Designing a minibinder for a bacterial MmcQ/YjbR family DNA-binding protein

How do you bind a surface that is both greasy and charged? Our target, a bacterial MmcQ/YjbR family DNA-binding protein, presents tryptophans and methionines alongside lysines, arginines and histidines. A binder has to cover nonpolar surface while compensating any polar group that it takes out of water.

Here is the target: MNAAQFRRLALALPEVVEHEHHDHPDFRVGGKVFATLGPDGSWAMVKLPPDAQADLIDRDPEAYEPMPGAWGRQGCTRVSLTAAQRTDVEPALALAWHTRATPAIRKKHGGGR

And here is our starting minibinder, 92 residues long: MSELERLYEALFRLFKRHDFVPDPMKVVFGSILPDELPDFETEEERQRFKREVIGDYLEVAERAGASEEVREELFRLMDRIFELIIDRIARR

Modelled complex:
């Protein structure tokens, strides 16, 4: 997949705001970042619970890996967009959104489905 | 312009000038850090996370051949950014 496809998937989630930070778009829900795009369009970051991160990486370690160091240990997950599949990325974005959304936002939108 | 905003601008100018930190590390530090620090339960956890992150960036800079002067500036900027964010959490 490519950066434009990733961006559309992120923005399709409820109450997502795109913000530009030092030449890199990030995607926020309830004021918190759940995903970013790299500046060259080749990669993205999705913030996942560590268990979900491990499962995603296990499915395709060429496409998904932890971000370096302490960031990776906190669930920040690098997505190589050219290798990534929408069938992995779309559920990962939904989970990242759900994890970062406030309880009020989650309740409003059917418990994070 | 706040002190935090000035420090981030200075940090990203350093990143751009020297290009020793991979883009993923630049992006997450800029986007995520203010959201992550409040999620820790204790000040000790925040200080440990601070040391781990700064250590990661200094290691990458050293392996890439960044000068001692550049590594010292990197440390100073990151340390002050962390300190300001942590202080805001403590004052709440």
């Amino acid at each position: 997949m490519n950066a434009a496809q990733f961006r559309r998937l992120a923005l399709a989630l409820p109450e997502v705001v795109e913000h530009e930070h030092h030449d890199h778009p990030d995607f926020r829900v309830g004021g918190k970042v759940f995903a970013t795009l790299g500046p060259d369009g080749s990669w993205a970051m999705v913030k996942l619970p560590p268990d979900a991160q491990a499962d995603l990486i296990d499915r395709d370690p060429e496409a998904y890996e932890p971000m370096p160091g302490a960031w990776g240990r906190q669930g920040c997950t690098r997505v190589s967009l050219t290798a990534a599949q929408r069938t992995d990325v779309e559920p990962a974005l939904a989970l990242a959104w759900h994890t970062r959304a406030t309880p009020a936002i989650r309740k409003k939108h059917g418990g994070g489905r | 312009m706040s002190e935090l905003e000035r420090l981030y601008e200075a940090l990203f100018r350093l990143f751009k000038r020297h290009d020793f930190v991979p883009d993923p590390m630049k992006v997450v530090f800029g986007s995520i850090l203010p959201d992550e620090l409040p999620d820790f339960e204790t000040e000790e956890e925040r200080q440990r996370f601070k040391r781990e992150v700064i250590g990661d960036y200094l290691e990458v800079a050293e392996r890439a051949g960044a000068s001692e002067e550049v590594r010292e500036e990197l440390f100073r900027l990151m340390d002050r950014i962390f300190e300001l964010i942590i202080d805001r959490i403590a004052r709440r």

The binder's second helix makes most of the contacts, with help from its third. Each trial mutates the best design so far, which we call the template. All structures and changes in binding are computed predictions, unconfirmed by measurement.

Trial 1. If the binder takes on M25→K and D39→S, its engagement with the target will likely be severely impaired. In the template, M25 rests on target P68, and D39 forms salt bridges with target K32 and R100. The mutant cannot be placed reliably on the target, so we have no new contacts to read. Making the binder more positive may be costly at a site rich in basic residues, but we cannot separate the two mutations. We keep neither.

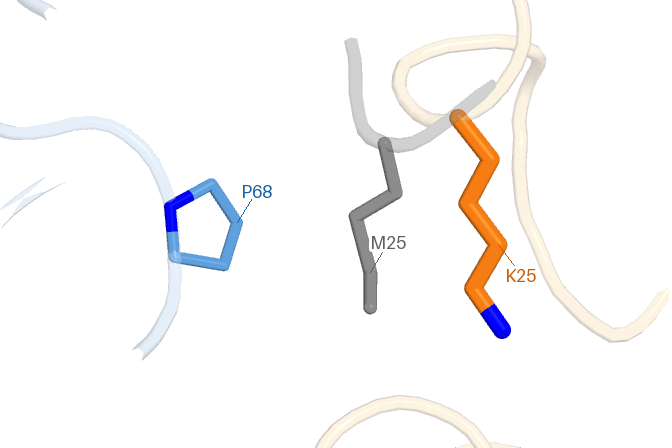
Binder M25→K beside target P68, with the old side chain gray, the new one orange and the target blue. These views use one predicted model apiece and draw its polar contacts as dashes; some don't hold up in repeat predictions, and the text doesn't count them.

Trial 2. With D23→G, the binder is predicted to bind much as before. D23 lies against target P39, whereas the glycine only grazes target W43. This side chain seems to contribute little, and the template stays.

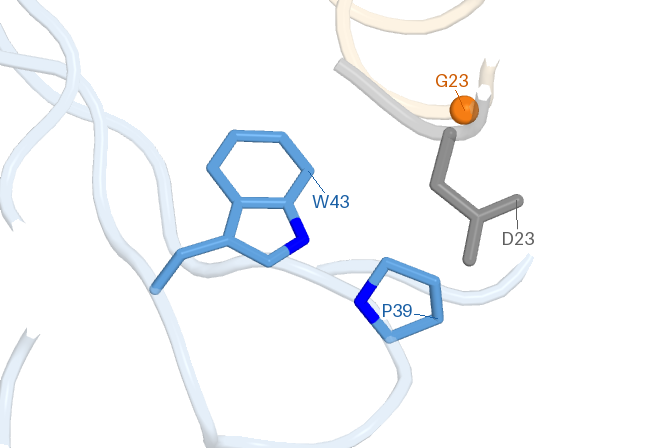
Binder D23→G with target P39 and W43.

Trial 3. The predicted affinity with Y57→M roughly equals that of the template. The tyrosine's hydrogen bond to target W71 disappears, and methionine finds no lasting partner. Elsewhere, binder E36 trades its salt bridge with target R100 for contact with W71, and binder P24 reaches target P68. These shifts may balance out. We retain the tyrosine.

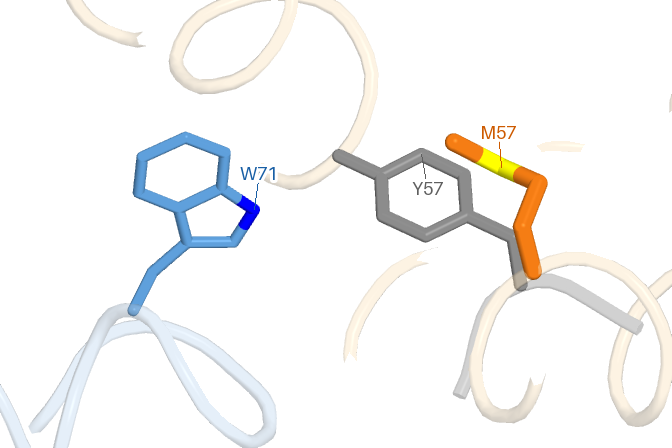
Binder Y57→M with target W71.

Trial 4. If the first helix takes on F12→S, engagement will likely be preserved. Serine gives up the ring's contact with target H22, and binder D23 and V27 let go of target P39 and T36, respectively. These contacts appear dispensable, but with nothing gained, the template stands.

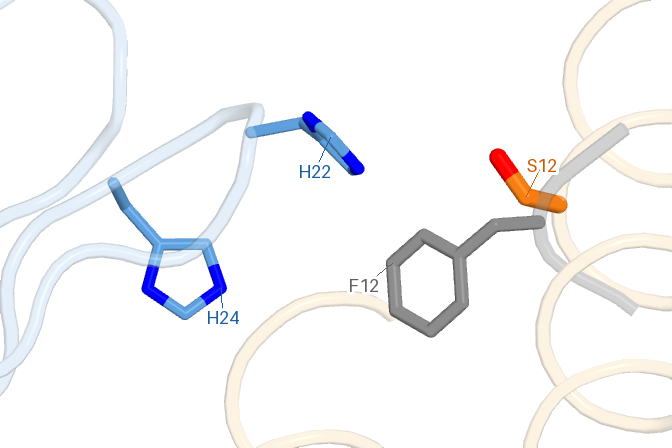
Binder F12→S with target H22 and H24.

Trial 5. Carrying V28→D, the binder is expected to bind less readily. From the second helix, valine nestles among target M45, M67 and W71; aspartate keeps only W71, which neighboring binder F29 loses. A carboxylate probably pays too much to shed its water in this nonpolar patch. We keep the valine.

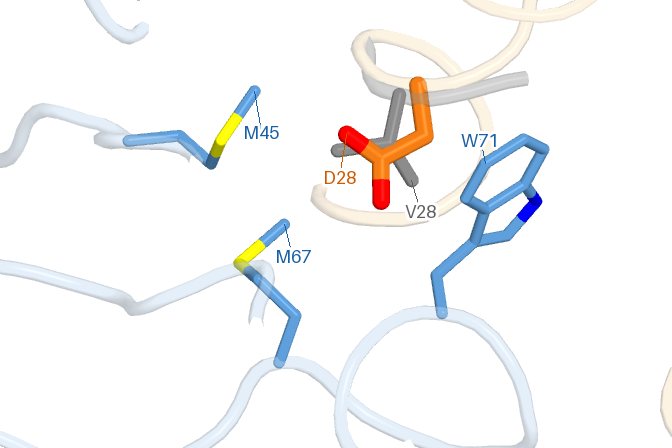
Binder V28→D with target M45, M67 and W71.

Trial 6. The computed affinity with V53→T and Y57→H trails that of the template. On the third helix, V53 leans on target W71 and Y57 hydrogen-bonds to it. Threonine merely brushes target A70 and W71, histidine makes no stable contact, and binder F29 also slips off W71. More polar side chains may cover this tryptophan poorly, though we cannot blame either alone. Both are dropped.

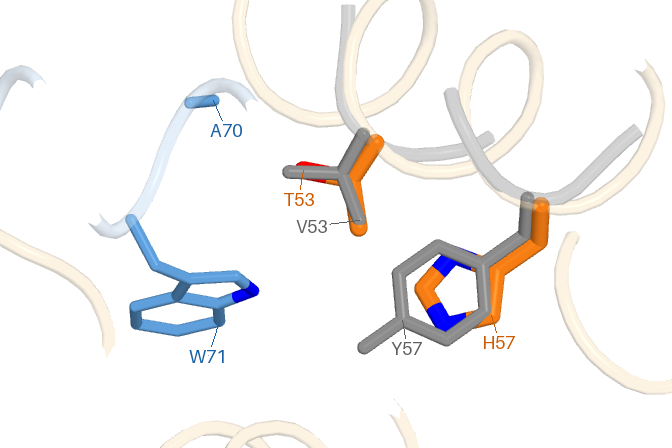
Binder V53→T and Y57→H with target A70 and W71.

Trial 7. If the binder takes on I32→L, its engagement will likely be enhanced. Both isomers sit against target V33, M45 and W71. Meanwhile, binder E36 gains contact with target W71 and binder D56 with target G69, although binder D35 loses its salt bridge to target R100. Moving the side chain's branch away from the backbone may let the second helix settle more comfortably. L32 joins the template.

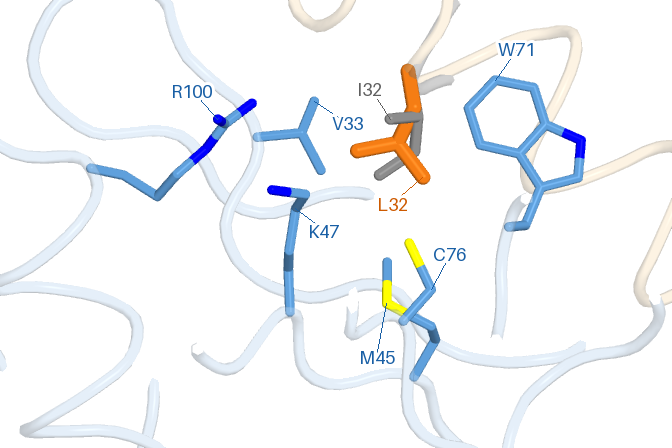
Binder I32→L with target V33, M45, K47, W71, C76 and R100.

Trial 8. Given E36→I, the binder is predicted to bind more readily. Glutamate touches target K47 and W71 and forms salt bridges with K47 and R100. Isoleucine surrenders those bridges, yet still lies against K47 and W71 and adds target Q74. Nonpolar bulk beside the tryptophan is plausibly worth more here than ion pairs, which carry a desolvation cost. We carry I36 forward.

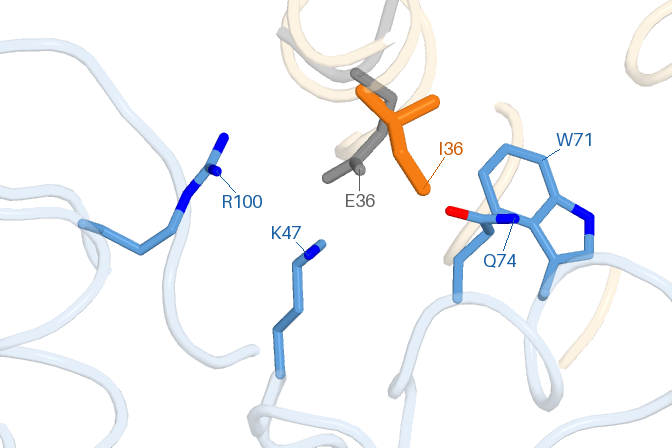
Binder E36→I with target K47, W71, Q74 and R100.

Trial 9. The modelled affinity with Y57→L falls below the template's. Leucine loses the hydrogen bond to target W71, but so did methionine, harmlessly, in an earlier template. The difference may lie in the changed background or in other losses: binder M25 and V28 release target P68 and M67, and binder D56 loses its hydrogen bond to the backbone of target A70. Tyrosine stays.

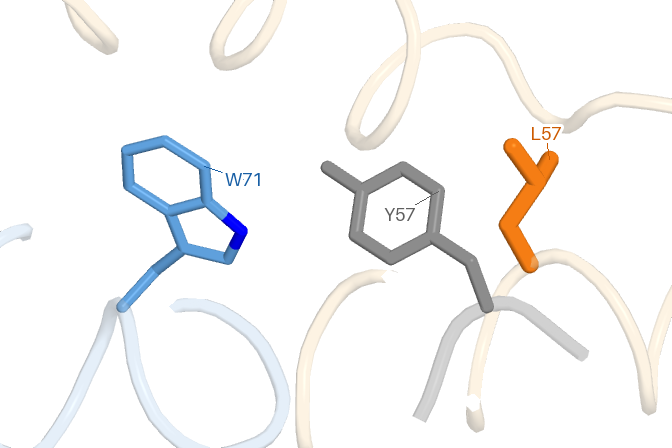
Binder Y57→L with target W71.

Trial 10. If the loop after the second helix takes on F40→H, engagement will likely be impaired. Phenylalanine rests against target Q74, while histidine hydrogen-bonds to it. That bond must compete with water and may not repay the lost nonpolar contact. We keep F40.

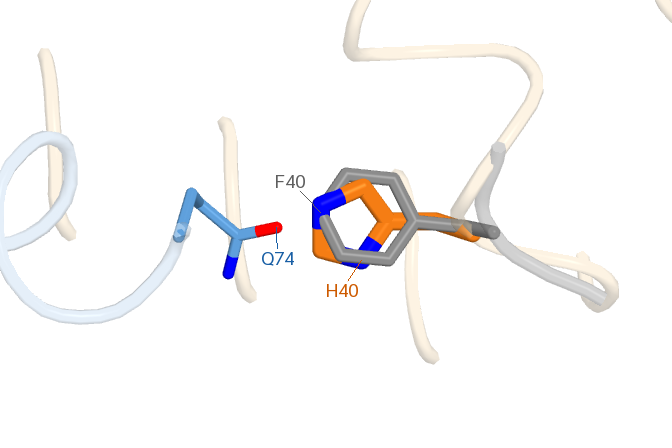
Binder F40→H with target Q74.

Trial 11. With P24→E and P38→E, the binder is expected to bind more readily. E24 keeps proline's contacts with target W43 and M67, adds P68, and forms a salt bridge with target R78. At the other end of the second helix, E38 pairs with target K32, where proline had no regular partner. Both acids complement the site's positive charge, and replacing prolines may also suit the helix. We cannot divide the credit, and both enter the template.

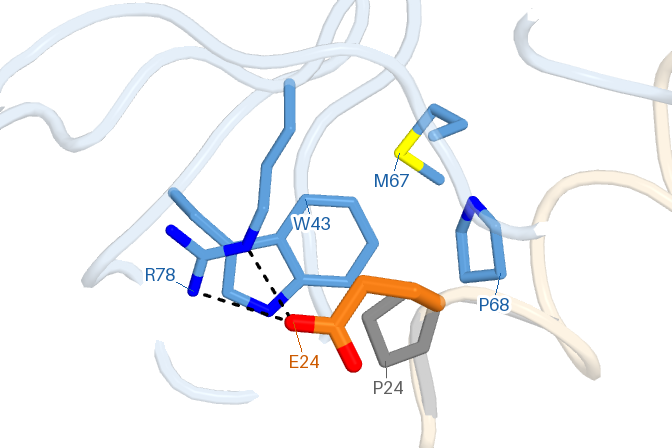
Binder P24→E with target W43, M67, P68 and R78.

Trial 12. The predicted affinity with F29→M about matches the template's. Either side chain lies against target W71, suggesting that a flexible nonpolar chain can stand in for the ring. The template keeps F29.

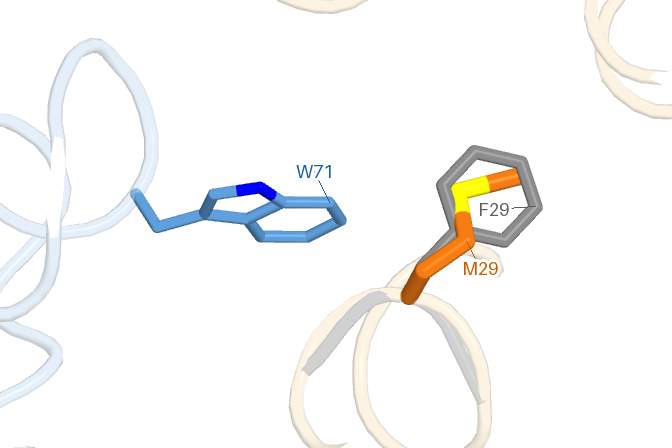
Binder F29→M with target W71.

Trial 13. If the binder takes on D35→H and F49→I, its engagement will likely weaken. Histidine still touches target K32 and V33, but lacks aspartate's hydrogen bond to the V33 backbone, and binder E38 loses its bridge to K32. On the third helix, F49 spans target A70, W71 and Q74, whereas isoleucine reaches only Q74. Either mutation could be responsible, and neither is kept.

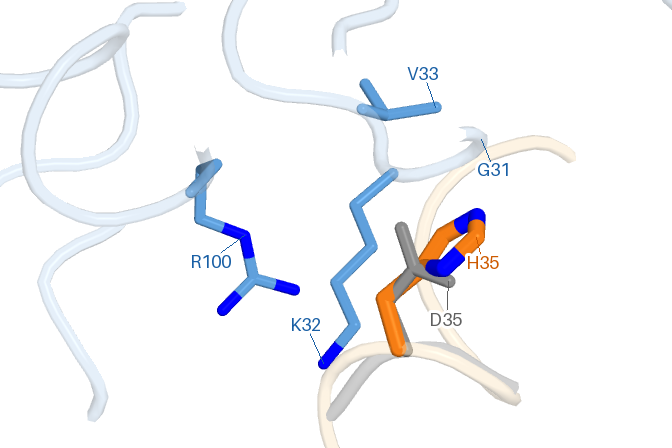
Binder D35→H with target G31, K32, V33 and R100.

Trial 14. Bearing S31→Y, the binder is predicted to bind less readily. Serine hydrogen-bonds to target H24 and D26. Tyrosine spreads over more of the target and bonds to the backbone of H21 and H24, but the bond to D26 goes, as does the backbone bond from binder G30 to target H21. The large ring probably disturbs a close polar fit. Serine remains.

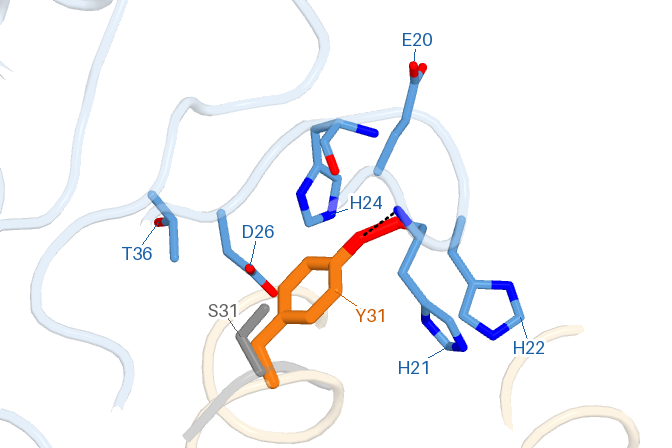
Binder S31→Y with target residues including H21, H24, D26 and T36.

Trial 15. The computed affinity with V27→G and V28→G trails the template's. Together the valines cover target H24, T36, W43, M67 and W71; the glycines only skim H24 and W71. Hydrogen bonds from binder G30 and S31 to target H21 and H24 also vanish. Lost packing and a floppier helix could both contribute. We keep the valines.

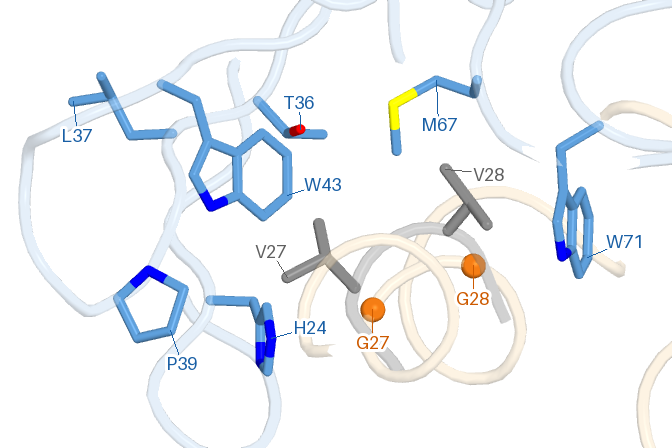
Binder V27→G and V28→G with target residues including H24, T36, W43, M67 and W71.

Trial 16. If the binder takes on F29→G, engagement will likely suffer. Glycine scarcely reaches target W71, and a new contact between binder L32 and target K47 does not make up the difference. Since methionine was tolerated, this position seems to need nonpolar bulk, helix support or both. F29 stays.

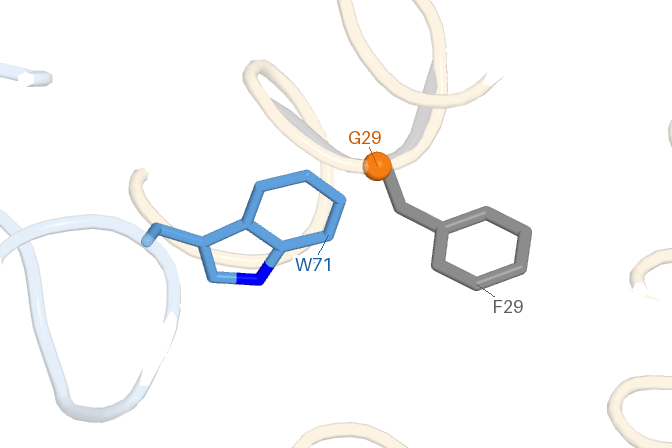
Binder F29→G with target W71.

Trial 17. With A66→L, the binder is expected to bind about as before. This loop position makes no sustained contact with the target as either residue, so the added bulk presumably has nothing to act on. We leave the alanine.

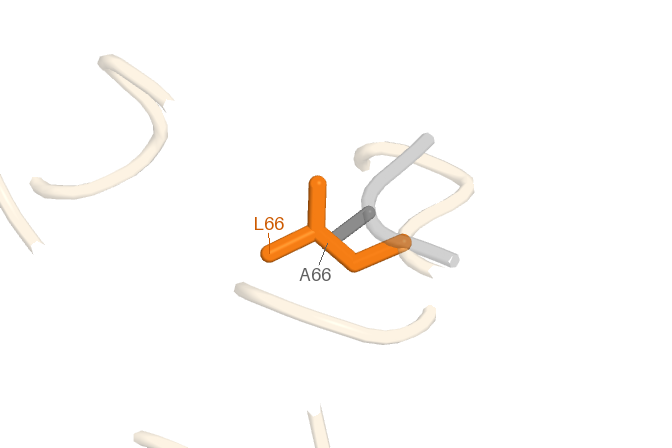
Binder A66→L, with no target residue near enough to draw.

The best design overall carries I32→L, E36→I, P24→E and P38→E. It is predicted to bind far better than the starting design, and its interface is modelled with confidence.

Here is its sequence: MSELERLYEALFRLFKRHDFVPDEMKVVFGSLLPDILEDFETEEERQRFKREVIGDYLEVAERAGASEEVREELFRLMDRIFELIIDRIARR

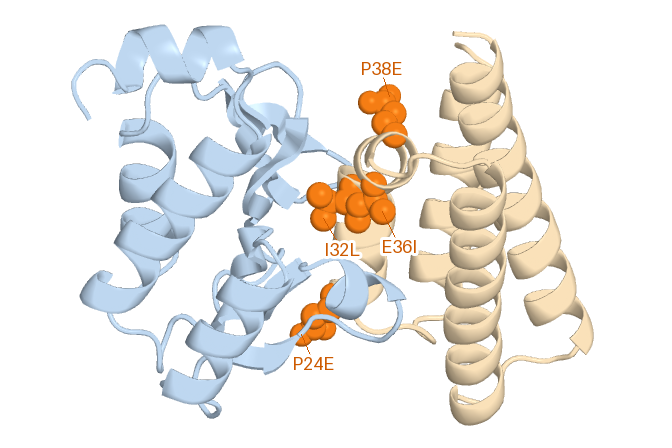
The final complex, with the target pale blue, the binder pale orange and side chains that differ from the start as orange spheres.

So what does this target want from a binder? The predictions favor nonpolar cover for target W71 and the nearby methionines. On the binder's second helix, that means valine at 28, phenylalanine or methionine at 29, leucine at 32 and isoleucine at 36. Binder V27, F49, V53 and Y57 extend that cover, though the first three were changed only in pairs, and position 57 tolerated methionine in the starting design. At binder position 40, phenylalanine is favored over histidine.

Around this core, the predictions favor a small hydrogen-bonding serine at binder position 31, and acids at 24, 35, 38 and 39 facing target R78, K32, K47 and R100, although the evidence for those acids also comes from paired mutations. Binder positions 12, 23 and 66 look more forgiving. The predictions argue against putting charge at 28, making the cover over target W71 more polar, stripping core side chains down to glycine, or crowding position 31 with a large ring.